# A nanobody against a YdhG-like protein

A valine on a loop of the YdhG-like domain-containing protein from Arthrobacter marks the site considered here. The starting nanobody surrounds it with framework and CDR3 side chains, while CDR1 and CDR2 reach toward a group of tyrosines and a helix carrying an aspartate. All structures and binding calls here are computed predictions, not measurements.

Target sequence: MHPLDAATGSSPTEELIGSLDRPEQQADSRALIGLFEGVSGQEATLWTGKIVGFGLYHYRYESGHEGDAPPLGFSPRKGKFALYGLLNHPEAERLLERLGKHRRGVSCLYVNRLSDVDLDVLSELARRGYAHTMEHDHRP

Starting nanobody: EVQLVESGGGLVQPGRSLTLSCAASGFAVSENNVGWYRQAPGKQRELVAAIIFERTTYADSVKGRFTISRDNAKNSIYLQMNSLRPEDTALYYCAAFIPARLREYWGQGTQVTVSS

Computed backbone of the complex, before any changes:
Amino acid sequence: MHPLDAATGSSPTEELIGSLDRPEQQADSRALIGLFEGVSGQEATLWTGKIVGFGLYHYRYESGHEGDAPPLGFSPRKGKFALYGLLNHPEAERLLERLGKHRRGVSCLYVNRLSDVDLDVLSELARRGYAHTMEHDHRP
Amino acid sequence: EVQLVESGGGLVQPGRSLTLSCAASGFAVSENNVGWYRQAPGKQRELVAAIIFERTTYADSVKGRFTISRDNAKNSIYLQMNSLRPEDTALYYCAAFIPARLREYWGQGTQVTVSS
């Protein structure tokens, strides 16, 4: 994974959001940017795979396999959002019980609309996930 | 192509033990995040145990009874389940998250039934 070239600035992210068919998903995307920029202190950057990412960490496994990824991000999908980096911390399962309508995977959290969830809980998931990844998984 | 194939499920009596295995292909279990999940009829899929980078996490309901492990040489993931209870009855899935792709992959599941 890697971010798109910096020469495109914030324009590729705005192009992605503008390409979404539904106004409510565009609005939810902008709300997610505000939330995630707030908890991370990082500007939104478009990554490959239509992922809006916040920050960058360098992961390394014991095998020596390594790479770069965003510690926090989202991808608008048909009728939903895939949210990245919200589950990588010890409090994730407890907070998910209070979140509202969602589906979870291994590391991804899926929500249809931001109106389906408690935004304070979502923000706390993101804050803890970003911090935990940067403290424990980032190997500069 | 990524594949995850679970095995080792079955019918067991309460209090007994069972080991689930997951053979992985198309990625290395030592280089990605892996875990076990379960889904009982009518319920949402839930985390059982995961290895995320070098950290192991367990659901509260299985702590002290279940152990996740991996064998890098066999490219496999295991779930040792001790002191099984009727509420552990579920379809158990092996799963992986590949950070380089930001993608998740799931197996087909293996049924565990705990009944007297």

Numbering runs sequentially along each chain, without an antibody scheme. Every substitution is in the binder, and each mutant is compared with the reference, the best design so far.

## CDR2 and CDR1 at the helix and tyrosines

R55S shortens an arginine that forms a salt bridge with target D137, hydrogen-bonds to N88 and lies against H132. The predicted call: far worse. Serine makes no lasting contact, probably because it is too short to reach these partners.

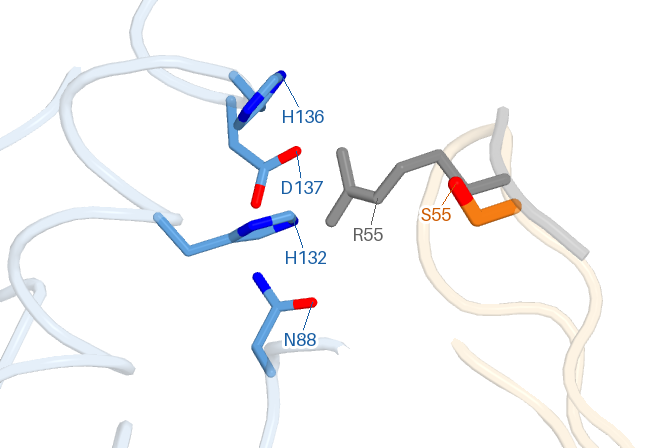
R55S beside target N88, H132 and D137, with the old side chain in gray, the new one in orange and target residues in blue. These views use one predicted model apiece and draw its polar contacts as dashes; the text goes by what most predictions agree on, which may be fewer bonds.

S30E and N33I come together in CDR1, where S30 grazes target Y61 and S63, and N33 hydrogen-bonds to target Y61. By the model's reckoning, this mutant binds far more weakly than the reference. It cannot be placed reliably on the target. Isoleucine's side chain cannot hydrogen-bond, but the added charge at position 30 may also be responsible.

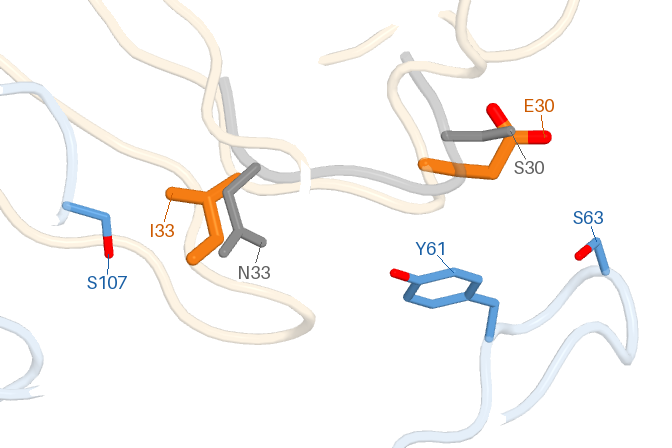
S30E and N33I near target Y61, S63 and S107.

## CDR3 on the valine loop

F97G and E104N alter residues that meet the same loop. F97 rests on target V106, S107 and C108; E104 lies along the loop and hydrogen-bonds to the backbone of those residues and to target Y110. In the prediction, the change seems to hurt badly. No dependable pose emerges. Losing the ring and shortening and neutralizing the acid could each loosen the hold on the loop.

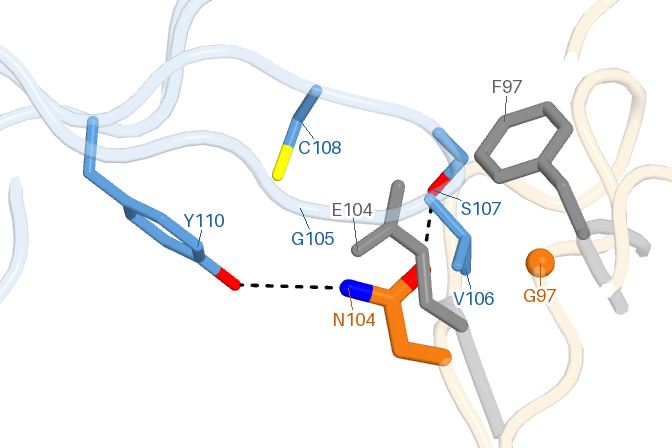
F97G and E104N at target G105 to C108 and Y110.

## CDR2 and its neighbors near the tyrosines

F53Y adds a hydroxyl to a ring that sits against target Y57, Y59, Y61 and D137. The computed call: far worse. The model finds no convincing placement, so contacts cannot explain the loss; perhaps the hydroxyl has no room.

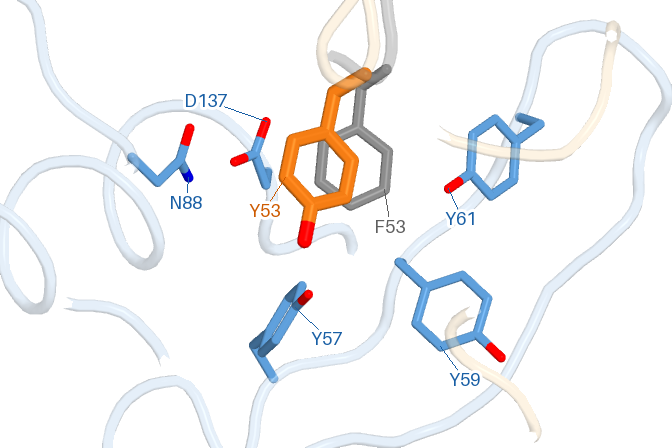
F53Y laid onto the reference pose, among target Y57, Y59, Y61 and D137.

F53R replaces the same ring, here together with E31S. E31 hydrogen-bonds to target S63 and leans on H65. By the model's reckoning, this mutant binds about as well as the reference, which stays in place. S31 keeps both partners, while R53 gives up target Y57 and Y59 and gains a salt bridge to D137. The substitutions could each be neutral, or they could cancel.

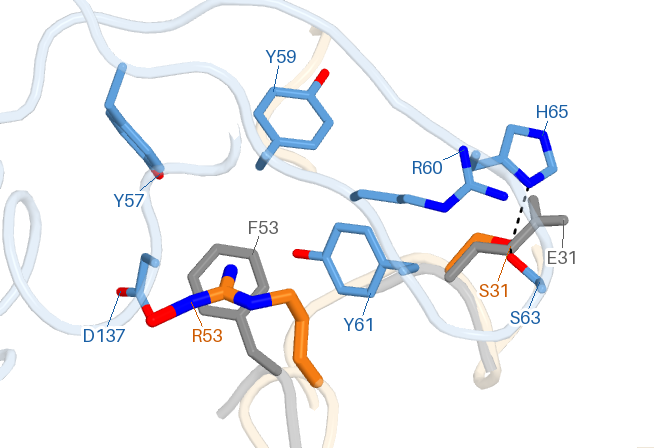
E31S and F53R with target Y57, Y59, Y61, S63, H65 and D137.

I52N and A96W change residues that only brush the target, at N88 and V106 respectively. The pair seems to hurt predicted binding severely, and the pose becomes uncertain. A residue with little target contact may still support the binder's own structure, which either a new polar group or a bulky tryptophan might disturb.

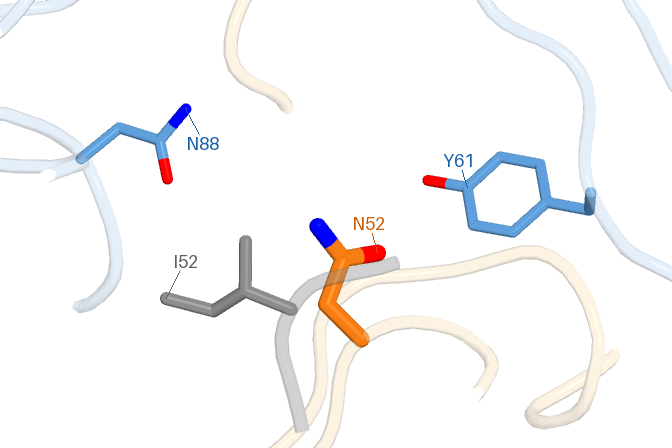
I52N laid onto the reference pose, near target Y61 and N88.

## CDR1 and CDR3 around the valine loop

N33G removes the amide that bonds to target Y61, and F97S removes the ring covering target V106 to C108. The predicted call: far worse. The binder shifts, with G33 skimming target V106 and S97 touching V106 and hydrogen-bonding to S107. Binder F53 also leaves target Y57 and Y59. The new bond apparently cannot repay the losses, though neither substitution can be blamed alone.

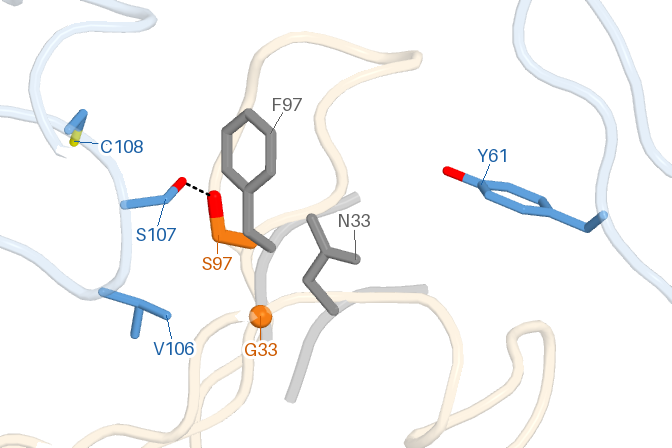
N33G and F97S with target Y61, V106, S107 and C108.

## The charged contacts of CDR2 and CDR3

R55L puts a hydrophobic side chain in place of the arginine that meets target N88, H132 and D137. By the model's reckoning, the mutant is a far weaker binder than the reference. It has no reliable pose, plausibly because leucine can supply neither the hydrogen bond nor the salt bridge.

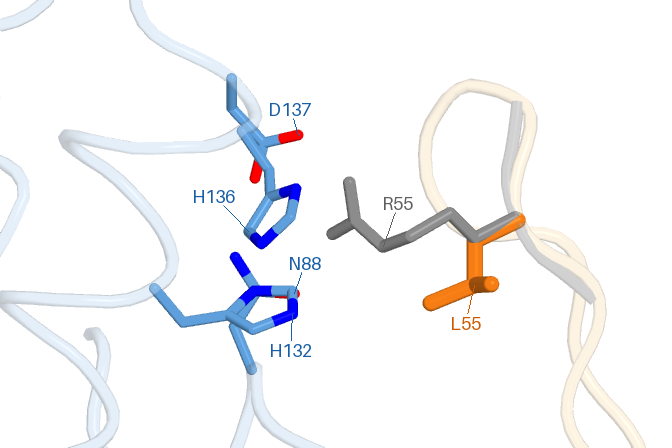
R55L laid onto the reference pose, beside target N88, H132 and D137.

R55Q and E104S neutralize both the arginine paired with target D137 and the glutamate bonded to the valine loop and target Y110. The change seems to hurt greatly in the model, which cannot settle on a placement. Both replacements remain polar, so lost reach or charge at either position is a likely cause.

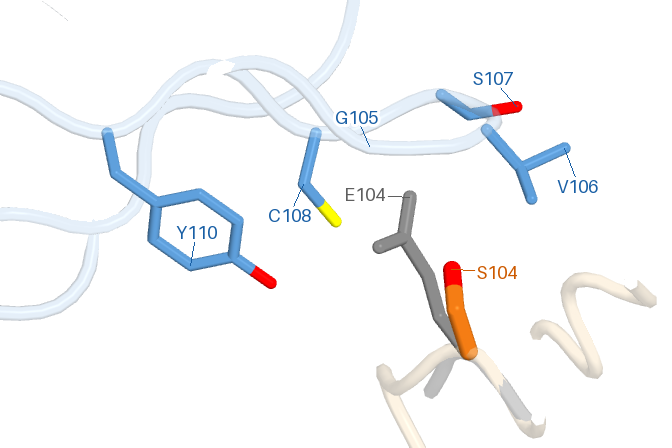
E104S laid onto the reference pose, at target G105 to C108 and Y110.

F53R now comes alone, replacing the ring that lies against target Y57, Y59, Y61 and D137. The computed call: better, and this mutant becomes the reference. R53 forms a salt bridge with target D137 and the pose shifts. Binder N33 moves from target Y61 to S107, binder E31 comes to rest on target Y61, and binder E54 is no longer close to the like charge of target E62. Improved charge pairing probably contributes. Since the same substitution gives no gain alongside E31S, glutamate appears preferable at position 31.

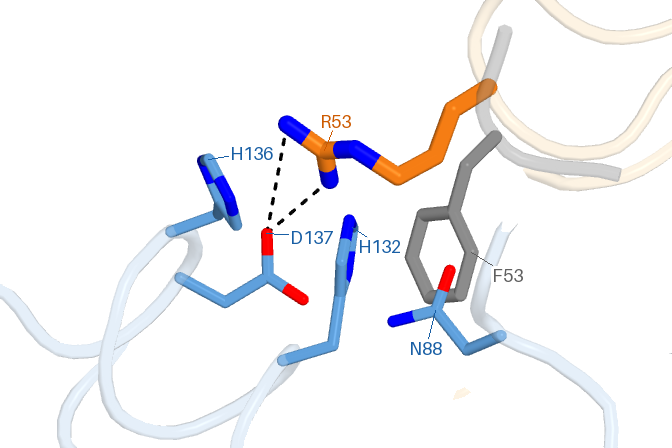
F53R with the old binder laid onto the new pose, near target N88, H132, H136 and D137.

## Packing by CDR1 and CDR3

With R53 carried forward, E31S is combined with L102F. E31 touches target Y61 and bonds to S63, while L102 nestles among target M1, I51, P70 and Y84. By the model's reckoning, this mutant binds more weakly than the reference. F102 keeps the same neighbors and S31 still bonds to target S63, but the pose shifts and binder Y37 loses its bond to the backbone of target V106. The result fits the earlier cost of E31S, leaving the effect of L102F unresolved.

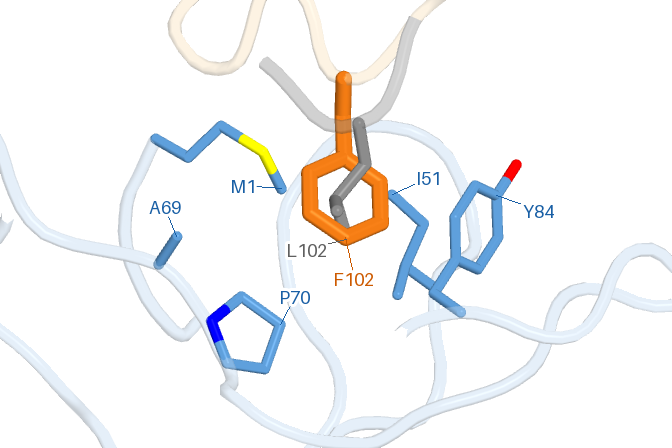
L102F among target M1, I51, A69, P70 and Y84.

N33D is paired with F97L. In the reference, N33 hydrogen-bonds to target S107, and F97 contacts target Y84 and V106 to C108. The change seems to help predicted binding, and both substitutions enter the reference. D33 keeps the bond to target S107, L97 fits against target Y84 and C108, and the backbone of binder L102 gains a bond to Y84. A carboxylate may accept the serine's hydrogen bond more strongly, and leucine may let CDR3 settle while staying hydrophobic, but their contributions cannot be separated.

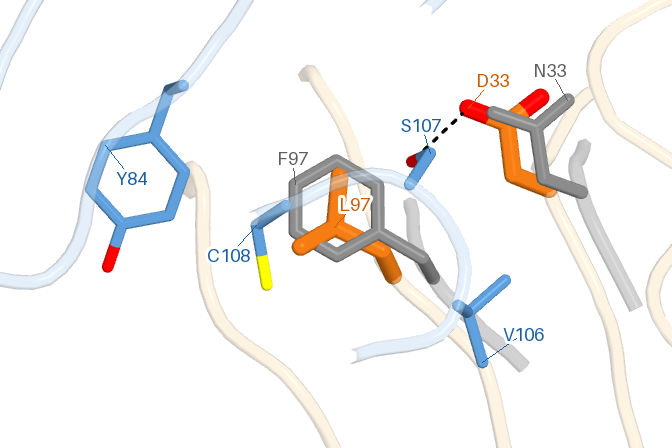
N33D and F97L with target Y84, V106, S107 and C108.

## Side chains that meet the target backbone

R55K keeps the positive charge of an arginine that by now has different partners: it bonds to the backbone of target L87 and H89, lies on P90 and pairs with E93. The predicted call: far worse. Lysine retains the backbone bonds and salt bridge but loses P90, and binder L97 parts from target C108. These small differences do not fully explain so large a drop; arginine's broad, flat tip may simply fit better.

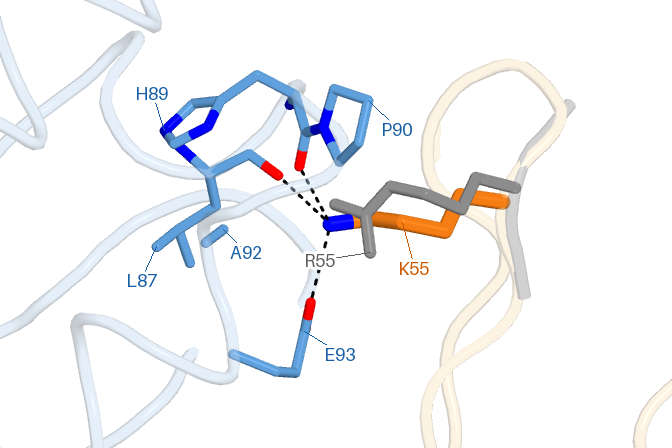
R55K beside target L87, H89, P90 and E93.

E104K reverses the charge of a residue that touches target G105 and C108 and bonds to Y110 and the V106 backbone. By the model's reckoning, the mutant binds far more weakly than the reference, and no trustworthy pose remains. Glutamate probably accepts a hydrogen bond from the loop's backbone, which lysine's side chain cannot do.

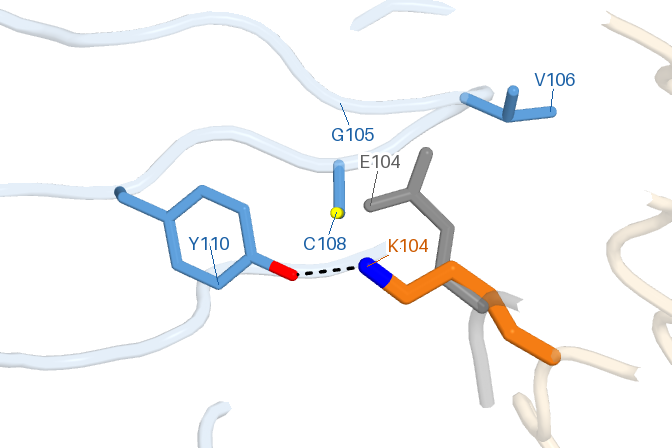
E104K at target G105, V106, C108 and Y110.

## The binder surface facing the valine

G35D adds an acid where glycine only just reaches target V106, and L97I moves the branch point of the side chain touching target Y84 and C108. The change seems to hurt badly in the prediction, leaving the placement unresolved. Either a buried charge beside the valine or a poorly fitting isoleucine could account for it.

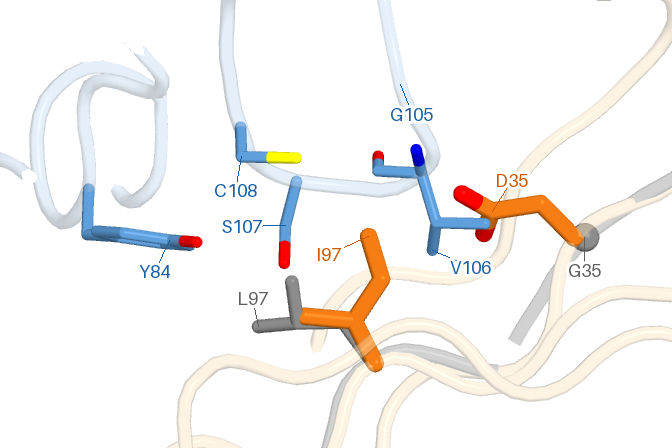
G35D and L97I laid onto the reference pose, near target Y84 and G105 to C108.

G35Y alone puts a large ring at that glancing contact with target V106. The computed call: far worse. Tyrosine does rest on the valine, but the binder shifts and its E31 loses hydrogen bonds to target Y61 and S63. Glycine probably leaves room for the target loop, so a new contact here costs others elsewhere.

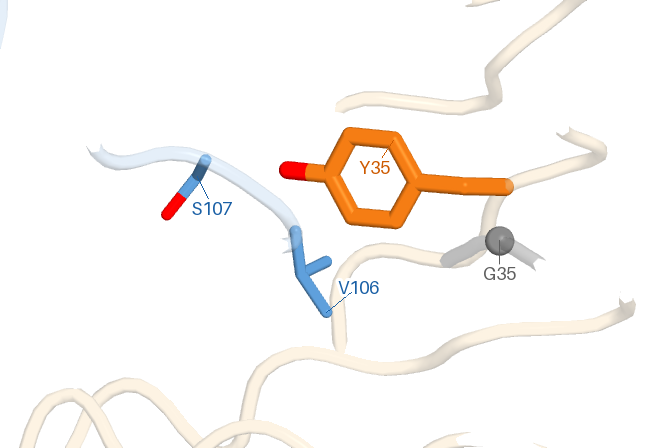
G35Y next to target V106 and S107.

## CDR2 at the proline loop, CDR3 at the amino terminus

R55G removes the side chain engaging target L87, H89, P90 and E93, while A100V enlarges a residue whose backbone bonds to that of target M1. By the model's reckoning, this mutant is a far weaker binder than the reference. G55 holds no stable contact, V100 touches target Y59 instead of M1, and binder I52 and R53 both leave target N88. Losing the arginine is a plausible cause, given the other results at position 55, though A100V may contribute.

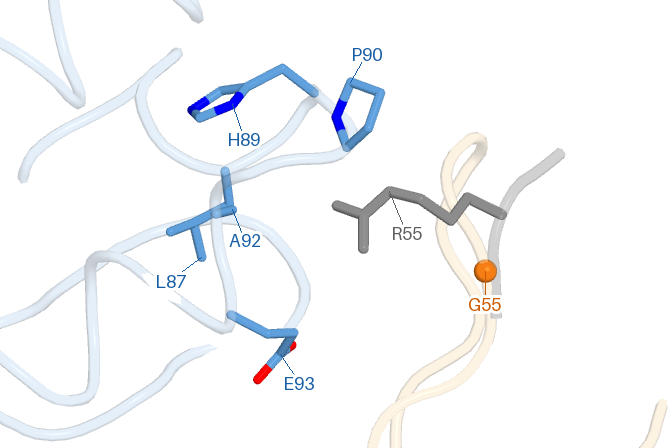
R55G beside target L87, H89, P90 and E93.

R55Y exchanges the same arginine, with its backbone bonds and salt bridge to target E93, for an aromatic residue. The change seems to hurt predicted binding. Tyrosine lies against target N88, H89, P90 and H132 and hydrogen-bonds to H132. That packing may partly offset the lost bonds, which would explain a milder loss than with the other replacements here.

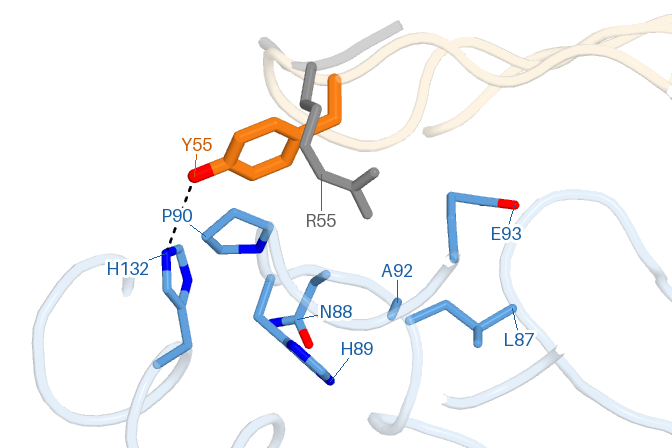
R55Y among target N88, H89, P90, E93 and H132.

## The whole interface

The best design overall carries N33D, F53R and F97L, and is predicted to be a far better binder than the start.

Final nanobody: EVQLVESGGGLVQPGRSLTLSCAASGFAVSENDVGWYRQAPGKQRELVAAIIRERTTYADSVKGRFTISRDNAKNSIYLQMNSLRPEDTALYYCAALIPARLREYWGQGTQVTVSS

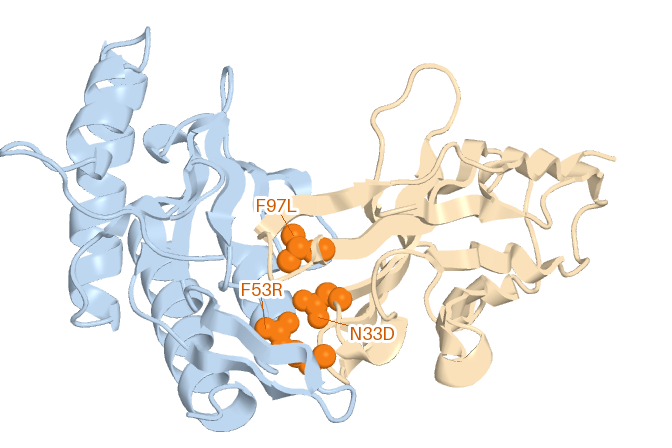
The final complex, with the target in pale blue, the binder in pale orange and the side chains that differ from the start as orange spheres.

The predictions favor arginines in CDR2: one at position 53 to pair with target D137, and one at 55 to reach target E93 and the backbone around P90. At the valine loop they favor glutamate at binder position 104, bonded to the target backbone and Y110, and glycine at 35 to leave space for target V106. Aspartate at 33 and leucine at 97 are favored as a pair, the first meeting target S107 and the second target Y84 and C108. Glutamate appears to suit position 31, beside target Y61 and S63, while leucine at 102 occupies the hydrophobic patch around target I51 and P70.

The predictions argue against replacing binder R55, even with lysine, against a positive charge at 104 or bulk at 35, and against tyrosine at 53. They also counsel judging any new contact by what it does to the rest of the pose.